A phenylalanine sits on a strand near the end of the target's chain, and the starting binder lays both a helix and a strand against it. The target is a DUF4279 domain-containing protein from an unclassified Microbacterium, possibly just one domain of it, and the binder is a 93-residue minibinder.

Target sequence: MIDHDRATLAIYSESRTVAEITASLLLEPTEAANIGEQTRSGRAGRAHKPEYLTYQRTTWLLDVTARSTSDDEGVNALRRLVDIALPTAAALESLRGDCETVIWWSGDSTNTQGTFVFPSSLIKDLAAIGCEVRGTVFLDDHDAGRDGVEFRFDD

Starting binder: MKYLLVLDAERIARALRRALAKRGMKVIIEVEEDKEKNTLTFYVQDLRNPQEVRGITAPTLVEVDEDGNGEKQEVTVIFTVKDGKAEPTVKKR

Structure prediction before any mutation:
């Protein structure tokens, strides 16, 4: 089962600023950068590709994380994010003219299987918000089938 | 005498994901293979902020010394990552 999940309301724009998005939603982001600002790779001077040095779009992120127990549906952070975002659905729709809006969701499990439930009420509210949900699940694969490759980081 | 060990891209990628997970990192990894240079480049994206991308380049061919008896032995290739490059070191077992 999923024992932790994360949900992020993400807004990307080539033309809007962080301040404009914040003012439109009346929500403070947890992480944000305007188009042209340096990324972490840009500040470090690492350039596998030049487009990784700076933000190619204004990026506005509101991040929520939560724990789950076996009694839960594995989506506590997503439910909480949806509750925050649902009152802003009209503002989100007005932003879609020149912004991309996305909900990133991820779930973690300490097992090789991670179950979750999207209740019908959550699905209805997601539809009202209008963001596509992009999901990733992280499982403990207990992988003993490695053929002798390891990584170490000398950061 | 030396021989070349050819590393499978999927095994390198899986090992990288495991190492990043041990560091507490949640990422999406995109892989680009350069068959002329015999390298893989991994574009490691922060899951919550996908415009935060880190590149890591690793070779797919690694030189290995024979054990002096002419027999193949099981080895571990350890990639040490520094400044976006994964440099291999070969260890037995």
């Amino acid at each position: 089962m999923i024992d932790h999940d994360r949900a992020t309301l993400a807004i990307y724009s080539e033309s809007r600023t962080v301040a404009e998005i914040t003012a439109s939603l009346l929500l403070e982001p947890t992480e944000a950068a305007n188009i042209g600002e340096q990324t972490r790779s840009g500040r470090a001077g690492r350039a596998h590709k030049p487009e990784y040095l700076t933000y190619q779009r204004t990026t506005w992120l509101l991040d929520v994380t939560a724990r789950s127990t076996s009694d839960d549906e594995g989506v506590n952070a997503l439910r909480r994010l949806v509750d925050i975002a649902l009152p802003t659905a009209a503002a989100l729709e007005s932003l879609r003219g020149d912004c991309e809006t996305v909900i990133w969701w991820s779930g973690d499990s300490t097992n090789t299987q991670g179950t979750f439930v999207f209740p019908s009420s959550l699905i209805k509210d997601l539809a009202a918000i209008g963001c596509e949900v992009r999901g990733t699940v992280f499982l403990d694969d207990h992988d003993a089938g490695r053929d002798g490759v390891e990584f170490r980081f000398d950061d | 005498m030396k021989y070349l060990l050819v590393l499978d891209a999927e095994r390198i990628a899986r090992a990288l994901r495991r190492a990043l997970a041990k560091r507490g990192m949640k990422v999406i990894i995109e892989v680009e293979e350069d068959k002329e240079k015999n390298t893989l480049t991994f574009y490691v994206q922060d899951l919550r902020n996908p415009q935060e991308v880190r590149g890591i380049t690793a070779p797919t061919l690694v030189e290995v010394d024979e054990d002096g008896n002419g027999e193949k032995q099981e080895v571990t290739v350890i990639f040490t990552v520094k400044d976006g490059k994964a440099e291999p070191t070969v260890k037995k077992r």

That phenylalanine is the target's Phe151. Every structure and binding effect here is computed, and none is measured. Each trial mutates the parent, the best binder so far, and is judged against it.

## Trial 1: Phe79Trp

The binder's Phe79 packs on the target's Val149 and Phe151, while its backbone pairs with Glu150 and Arg152. Would Phe79Trp be a step backward?

Result: No, the prediction is more like standing still, so the parent stays. Tryptophan keeps the same contacts, and its larger ring apparently adds little.

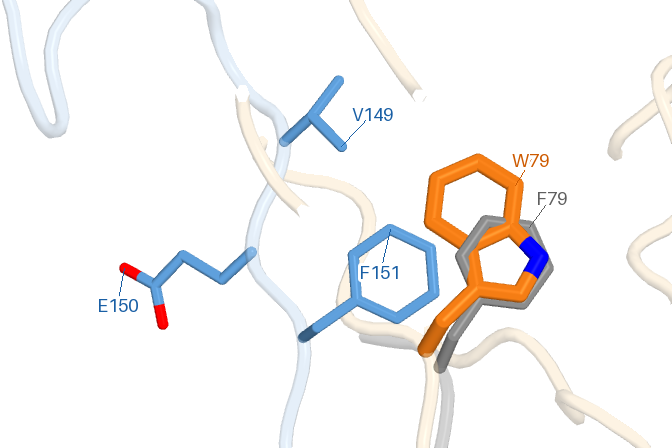
Phe79Trp beside Val149, Glu150 and Phe151, with the old side chain gray, the new one orange and target residues blue. These views use one predicted model apiece and draw its polar contacts as dashes; only those that persist from model to model count as bonds in the text.

## Trial 2: Tyr43Asp

Tyr43, on a binder strand, rests against the target's Lys49 and Tyr52. Assume Tyr43Asp is introduced. Is binding predicted to drop?

Result: No, it is predicted to rise, and this becomes the parent. Asp43 hydrogen-bonds to the target's His48, and the binder's Arg48 gains hydrogen bonds to the target's Thr8 and Ser106. An acid may suit the basic surroundings, though the gain could also come from contacts shifting elsewhere.

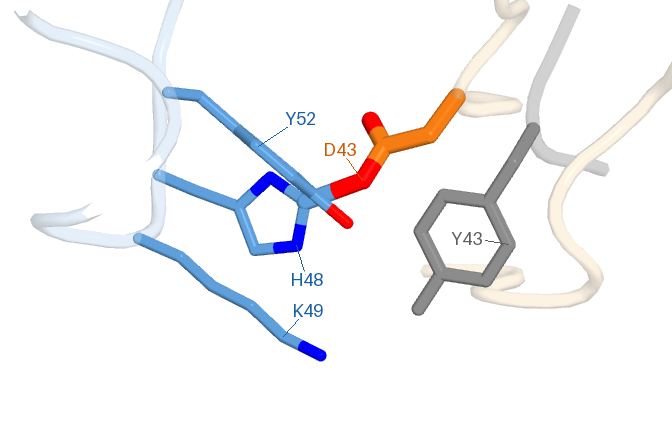
Tyr43Asp with the target's His48, Lys49 and Tyr52.

## Trial 3: Lys22Glu

Lys22, in the binder's helix, leans on the target's Phe138. After Lys22Glu, how well does this binder bind?

Result: Less well, by the prediction, so we drop it. Glu22 finds no lasting partner, and the binder's Arg48 loses its bonds to Thr8 and Ser106. Lysine's longer chain may cover an aromatic ring better than glutamate can.

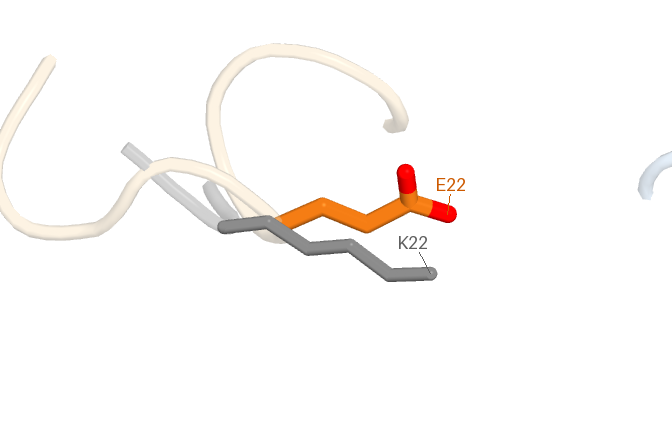
Lys22Glu, with the parent laid onto the new pose and no target residue near enough to draw.

## Trial 4: Arg48Leu

The binder's loop residue Arg48 forms a salt bridge with the target's Asp63, hydrogen-bonds to Thr8 and Ser106, and packs on Trp104 and the like-charged Arg6. What is Arg48Leu likely to do to binding?

Result: It is predicted to diminish it greatly, and arginine stays. Leucine keeps the packing and a backbone bond to Tyr12 but loses the polar side-chain contacts. These seem to outweigh any repulsion from Arg6.

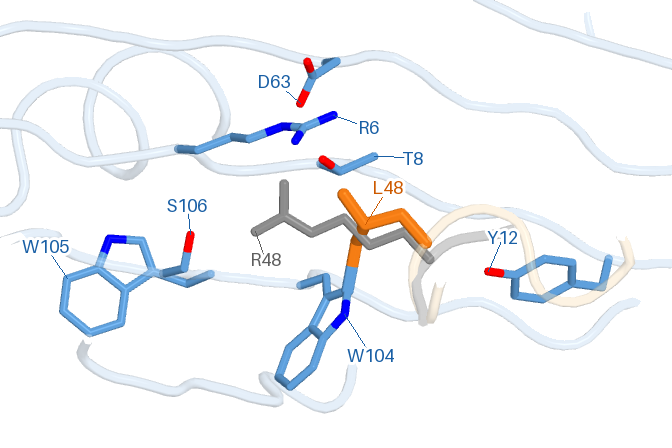
Arg48Leu among the target's Arg6, Thr8, Asp63, Trp104 and Ser106.

## Trial 5: Phe79Tyr

Back to the binder's Phe79, lying on the target's Val149 and Phe151. With Phe79Tyr, would the binder hold on more firmly?

Result: No, about as firmly in the model, so the parent is unchanged. Packing and backbone pairing persist, and the added hydroxyl finds no target partner.

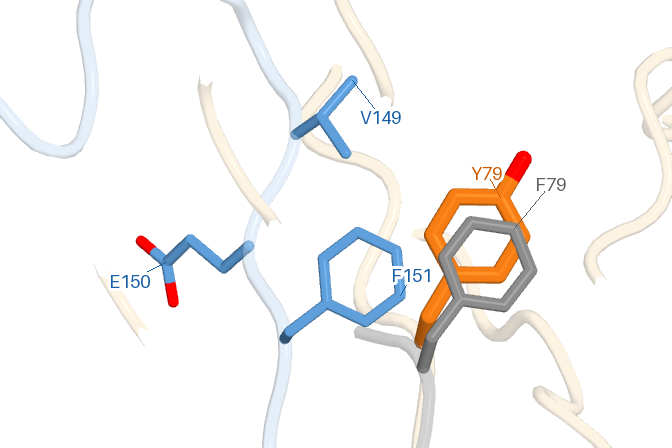
Phe79Tyr beside the target's Val149, Glu150 and Phe151.

## Trial 6: Arg18Met + Glu52Ile

The binder's helical Arg18 forms a salt bridge with the target's Asp147 and bonds to Ala144's backbone. Its strand residue Glu52 packs on Thr39, pairs with Arg40 and hydrogen-bonds to Tyr55. Would Arg18Met + Glu52Ile be a step backward?

Result: Yes, predicted binding worsens sharply, and neither is kept. Met18 merely packs on Ala144, and Ile52 only grazes the target. Losing charged partnerships is the likely cost, but we cannot divide it between the mutations.

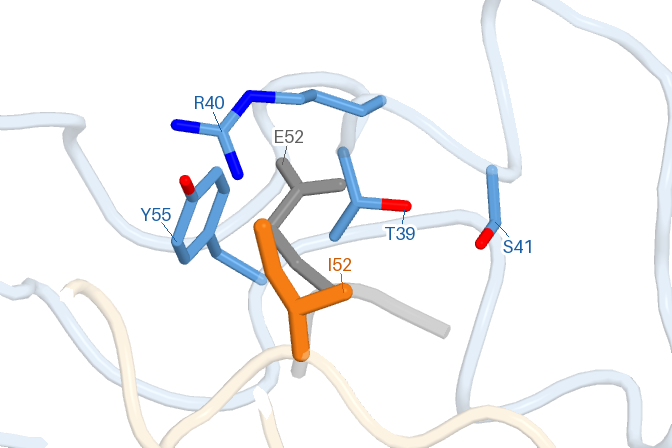
Glu52Ile with the target's Thr39, Arg40, Ser41 and Tyr55.

## Trial 7: Arg11Thr

Arg11, in the binder's helix, packs on the target's Asp147 and hydrogen-bonds to its backbone. Assume Arg11Thr is made. Is binding predicted to drop?

Result: No, it is predicted to rise, giving a new parent. Thr11 still touches Asp147, without the hydrogen bond, while the binder's Met25 and Leu47 now reach the target's Trp104. A shorter side chain may let the binder settle differently, but the local contacts do not explain the gain.

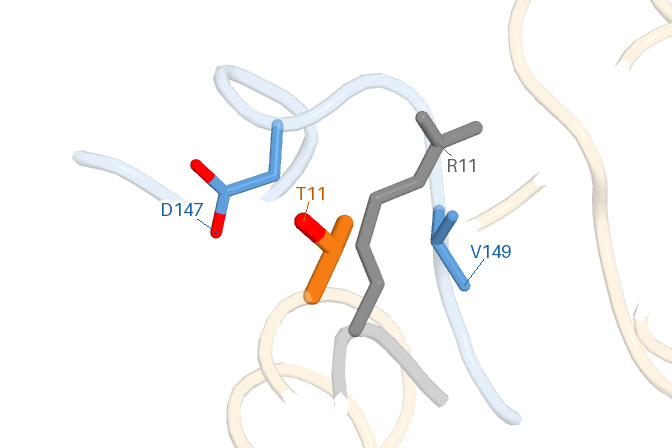
Arg11Thr beside the target's Asp147 and Val149.

## Trial 8: Arg48Phe

In this parent, the binder's Arg48 packs on the target's Arg6 and Trp104, with a backbone bond to Tyr12. After Arg48Phe, how well does it bind?

Result: Far less well, the model predicts, and the mutation is discarded. No reliable bound arrangement emerges, so we cannot read new contacts. A rigid, uncharged ring plausibly fits this partly polar site poorly.

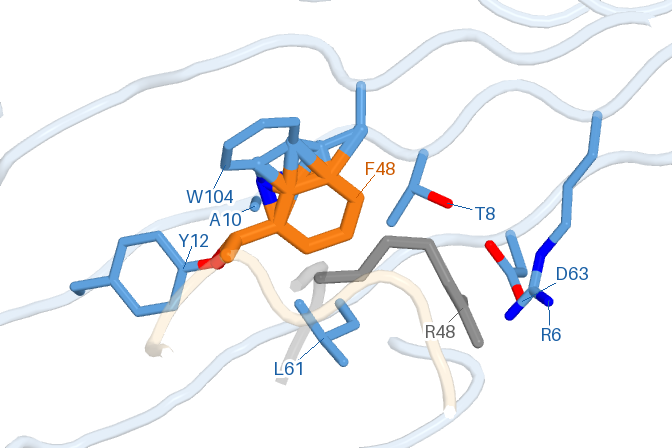
Arg48Phe among the target's Arg6, Thr8, Tyr12, Asp63 and Trp104.

## Trial 9: Phe79Tyr

The binder's Phe79 still covers the target's Val149 and Phe151. What is Phe79Tyr likely to do now that Thr11 is present?

Result: It is predicted to diminish binding, so phenylalanine stays. Tyr79 makes the same contacts, and although the binder's Lys82 leaves the target's Asp154, the cause is unclear. A mutation that is neutral in one parent need not be in another.

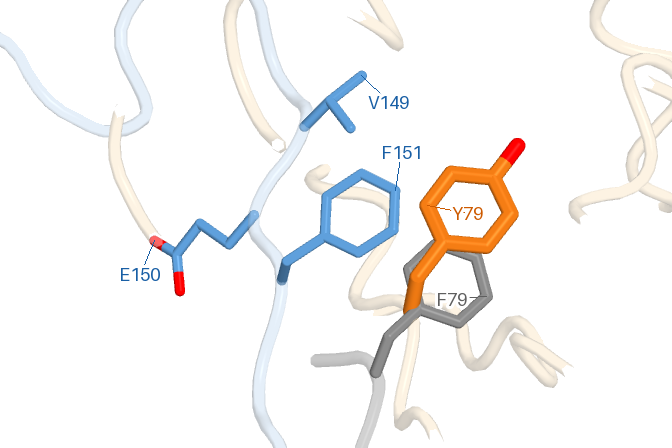
Phe79Tyr with the target's Val149, Glu150 and Phe151.

## Trial 10: Phe79Asn

Now take away that ring, which spans the target's Val149 and Phe151. With Phe79Asn, would the binder hold on more firmly?

Result: No, less firmly in the prediction, and the parent stands. Asn79 keeps the backbone pairing and touches Phe151 but loses Val149. A small polar side chain probably covers this hydrophobic patch poorly.

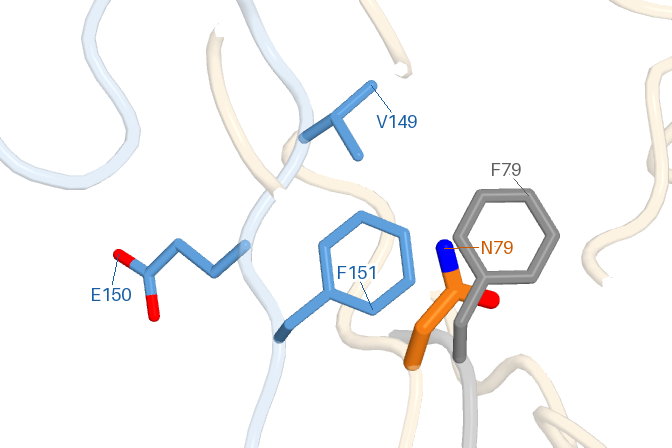
Phe79Asn beside the target's Val149, Glu150 and Phe151.

## Trial 11: Met25Asp

Met25, in a binder loop, packs on the target's Trp104, Ser106 and Gly135. Would Met25Asp be a step backward?

Result: Yes, predicted binding worsens, so methionine stays. Asp25 hydrogen-bonds to Ser106 but gives up the packing. That bond apparently cannot replace a flexible nonpolar chain against tryptophan.

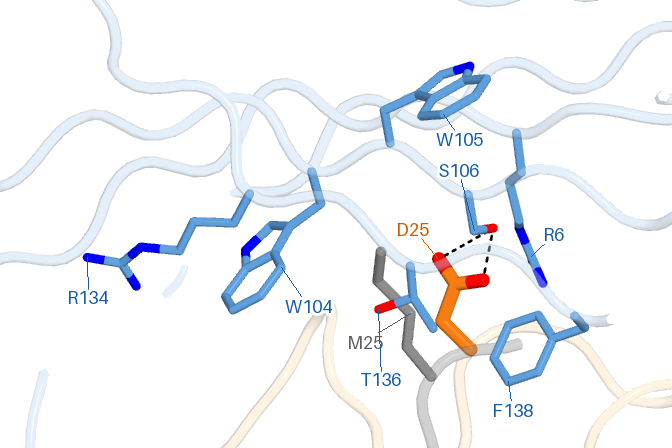
Met25Asp near the target's Trp104, Trp105 and Ser106.

## Trial 12: Gln51Lys

The binder's loop residue Gln51 packs on the target's Tyr55 and Gln56 and hydrogen-bonds to the latter's backbone. Assume Gln51Lys is introduced. Is binding predicted to drop?

Result: Yes, it is predicted to drop steeply, and we keep glutamine. Lys51 only brushes Thr39, Tyr52, Tyr55 and Arg57. The lost hydrogen bond and a positive charge near Arg57 may both contribute.

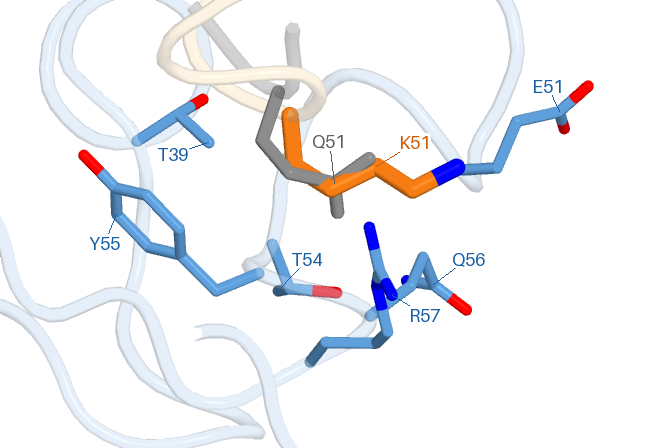
Gln51Lys with the target's Thr39, Tyr55, Gln56 and Arg57.

## Trial 13: Thr80Asp

Thr80, on the binder's pairing strand, makes only glancing contact with the target's Arg152 and Asp154. After Thr80Asp, how well does this binder bind?

Result: About as well as before, by the prediction, so it is not adopted. Asp80 gains a salt bridge with Arg152, while the binder's Lys82 loses Asp154. These may cancel, or the bridge may be too exposed to water to matter.

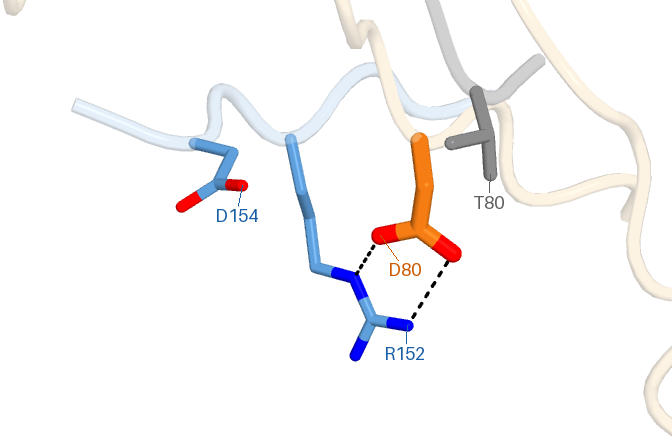
Thr80Asp beside the target's Arg152 and Asp154.

## Trial 14: Pro50Val

The binder's loop residue Pro50 scarcely meets the target's Tyr12 and Tyr52. What is Pro50Val likely to do to binding?

Result: It is predicted to diminish it severely, and proline stays. Val50 packs on Thr59 and Leu61 and gains a backbone bond to Tyr55, yet the binder's Asn49 loses its bond to Glu31, and Met25 leaves Trp104. Proline's value probably lies in shaping the loop.

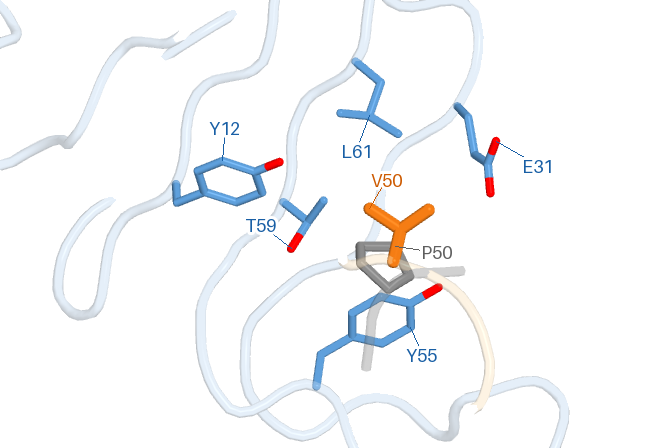
Pro50Val near the target's Tyr55, Thr59 and Leu61, with the parent laid onto the new pose.

## Trial 15: Leu7Ile

Leu7, in a loop before the binder's helix, touches the target's Val149. With Leu7Ile, would the binder hold on more firmly?

Result: No, about as firmly in the model, and leucine remains. Isoleucine makes the same contact, suggesting that either hydrophobic shape serves.

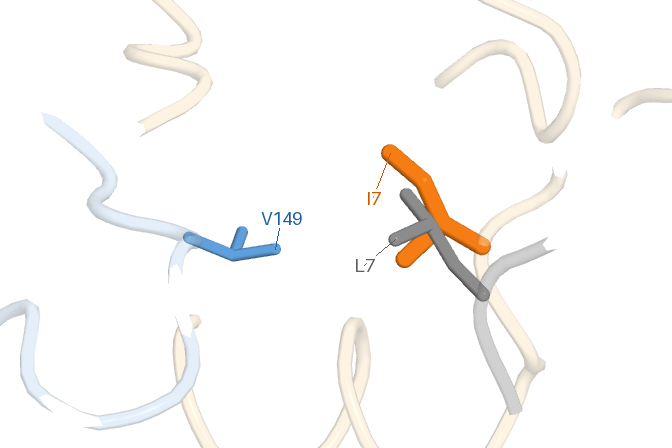
Leu7Ile beside the target's Val149.

## Trial 16: Ile12Phe + Arg48Ala

The binder's helical Ile12 packs on the target's Phe151, and its Arg48 on Arg6 and Trp104. Would Ile12Phe + Arg48Ala be a step backward?

Result: Yes, predicted binding worsens, and both are dropped. Phe12 still meets Phe151, whereas Ala48 leaves Trp104 and hardly reaches its other neighbors. That fits the earlier losses at position 48, though the mutations are not tested separately.

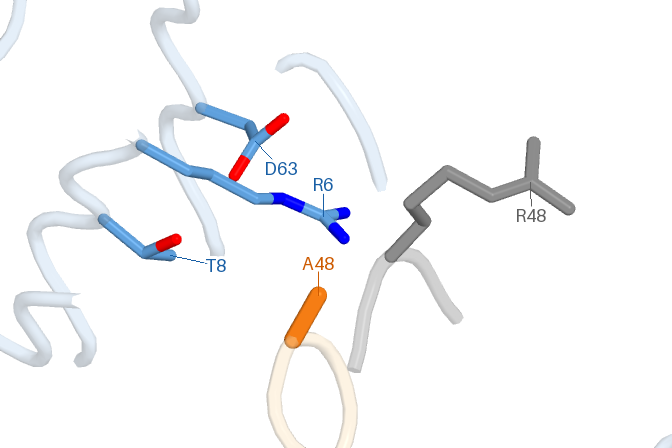
Arg48Ala near the target's Arg6, Thr8 and Asp63, with the parent laid onto the new pose.

## Trial 17: Glu52Trp + Val81Pro

The binder's Glu52 bonds to the target's Arg40 and Tyr55. Its Val81 packs on Phe151 and Phe153 and pairs by backbone with Arg152 and Asp154. Assume Glu52Trp + Val81Pro is introduced. Is binding predicted to drop?

Result: Yes, it is predicted to drop heavily, so the parent stands. The model cannot place this variant with confidence. Tryptophan lacks glutamate's charge, and proline lacks the backbone hydrogen used in strand pairing, so either could be responsible.

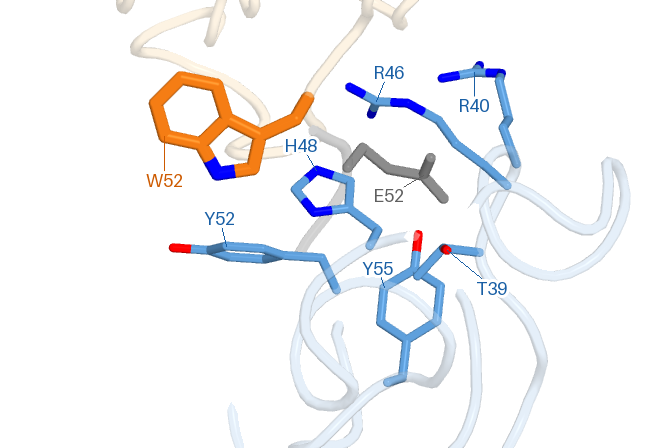
Glu52Trp near the target's Thr39, Arg40 and Tyr55, with the variant laid onto the parent's pose.

## Trial 18: Asp43Tyr + Leu47Met

The binder's Asp43 now forms a salt bridge with the target's Arg46, and its loop residue Leu47 packs on Trp104. After Asp43Tyr + Leu47Met, how well does it bind?

Result: Better than before, the model predicts, and both are kept. Tyr43 packs on the target's His48, which also gains a hydrogen bond from the binder's Glu30, and Met47 stays on Trp104. Methionine may mold better to that ring, but neither mutation can claim the credit alone.

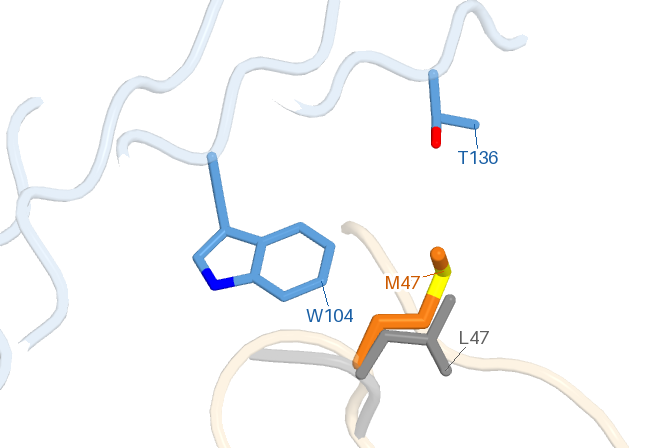
Leu47Met with the target's Trp104 and Thr136.

## What the target wants

That variant is the best overall, predicted to bind far better than the start, with a confidently modelled interface. Since position 43 returns to tyrosine, it differs only by Arg11Thr + Leu47Met.

Final binder: MKYLLVLDAETIARALRRALAKRGMKVIIEVEEDKEKNTLTFYVQDMRNPQEVRGITAPTLVEVDEDGNGEKQEVTVIFTVKDGKAEPTVKKR

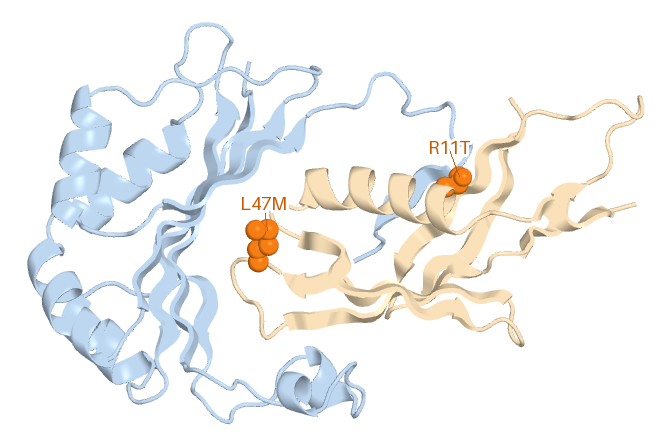
The final complex, with the target pale blue, the binder pale orange and side chains that differ from the start as orange spheres.

Along the target's Gly148 to Asp154 stretch, the predictions favor backbone pairing through binder positions 77, 79 and 81, with hydrophobic side chains covering Val149, Phe151 and Phe153. Phenylalanine is unbeaten at 79, and an added salt bridge at 80 earns nothing. Near the target's Asp147, they favor threonine over arginine at binder position 11.

Around the target's Trp104, they favor nonpolar chains at binder positions 25 and 47, both methionine in the best design. The binder's Arg48, Pro50 and Gln51 appear to carry the loop contact, supplying a long charged side chain, a fixed shape and a hydrogen-bonding amide. Position 43 accepts aspartate or tyrosine, depending on context.

The predictions disfavor acids at binder positions 22 and 25, hydrophobic replacements at 48, valine at 50, lysine at 51 and asparagine at 79. On the weaker evidence of paired mutations, they also favor keeping the binder's Arg18 and Glu52 and leaving proline out of the pairing strand.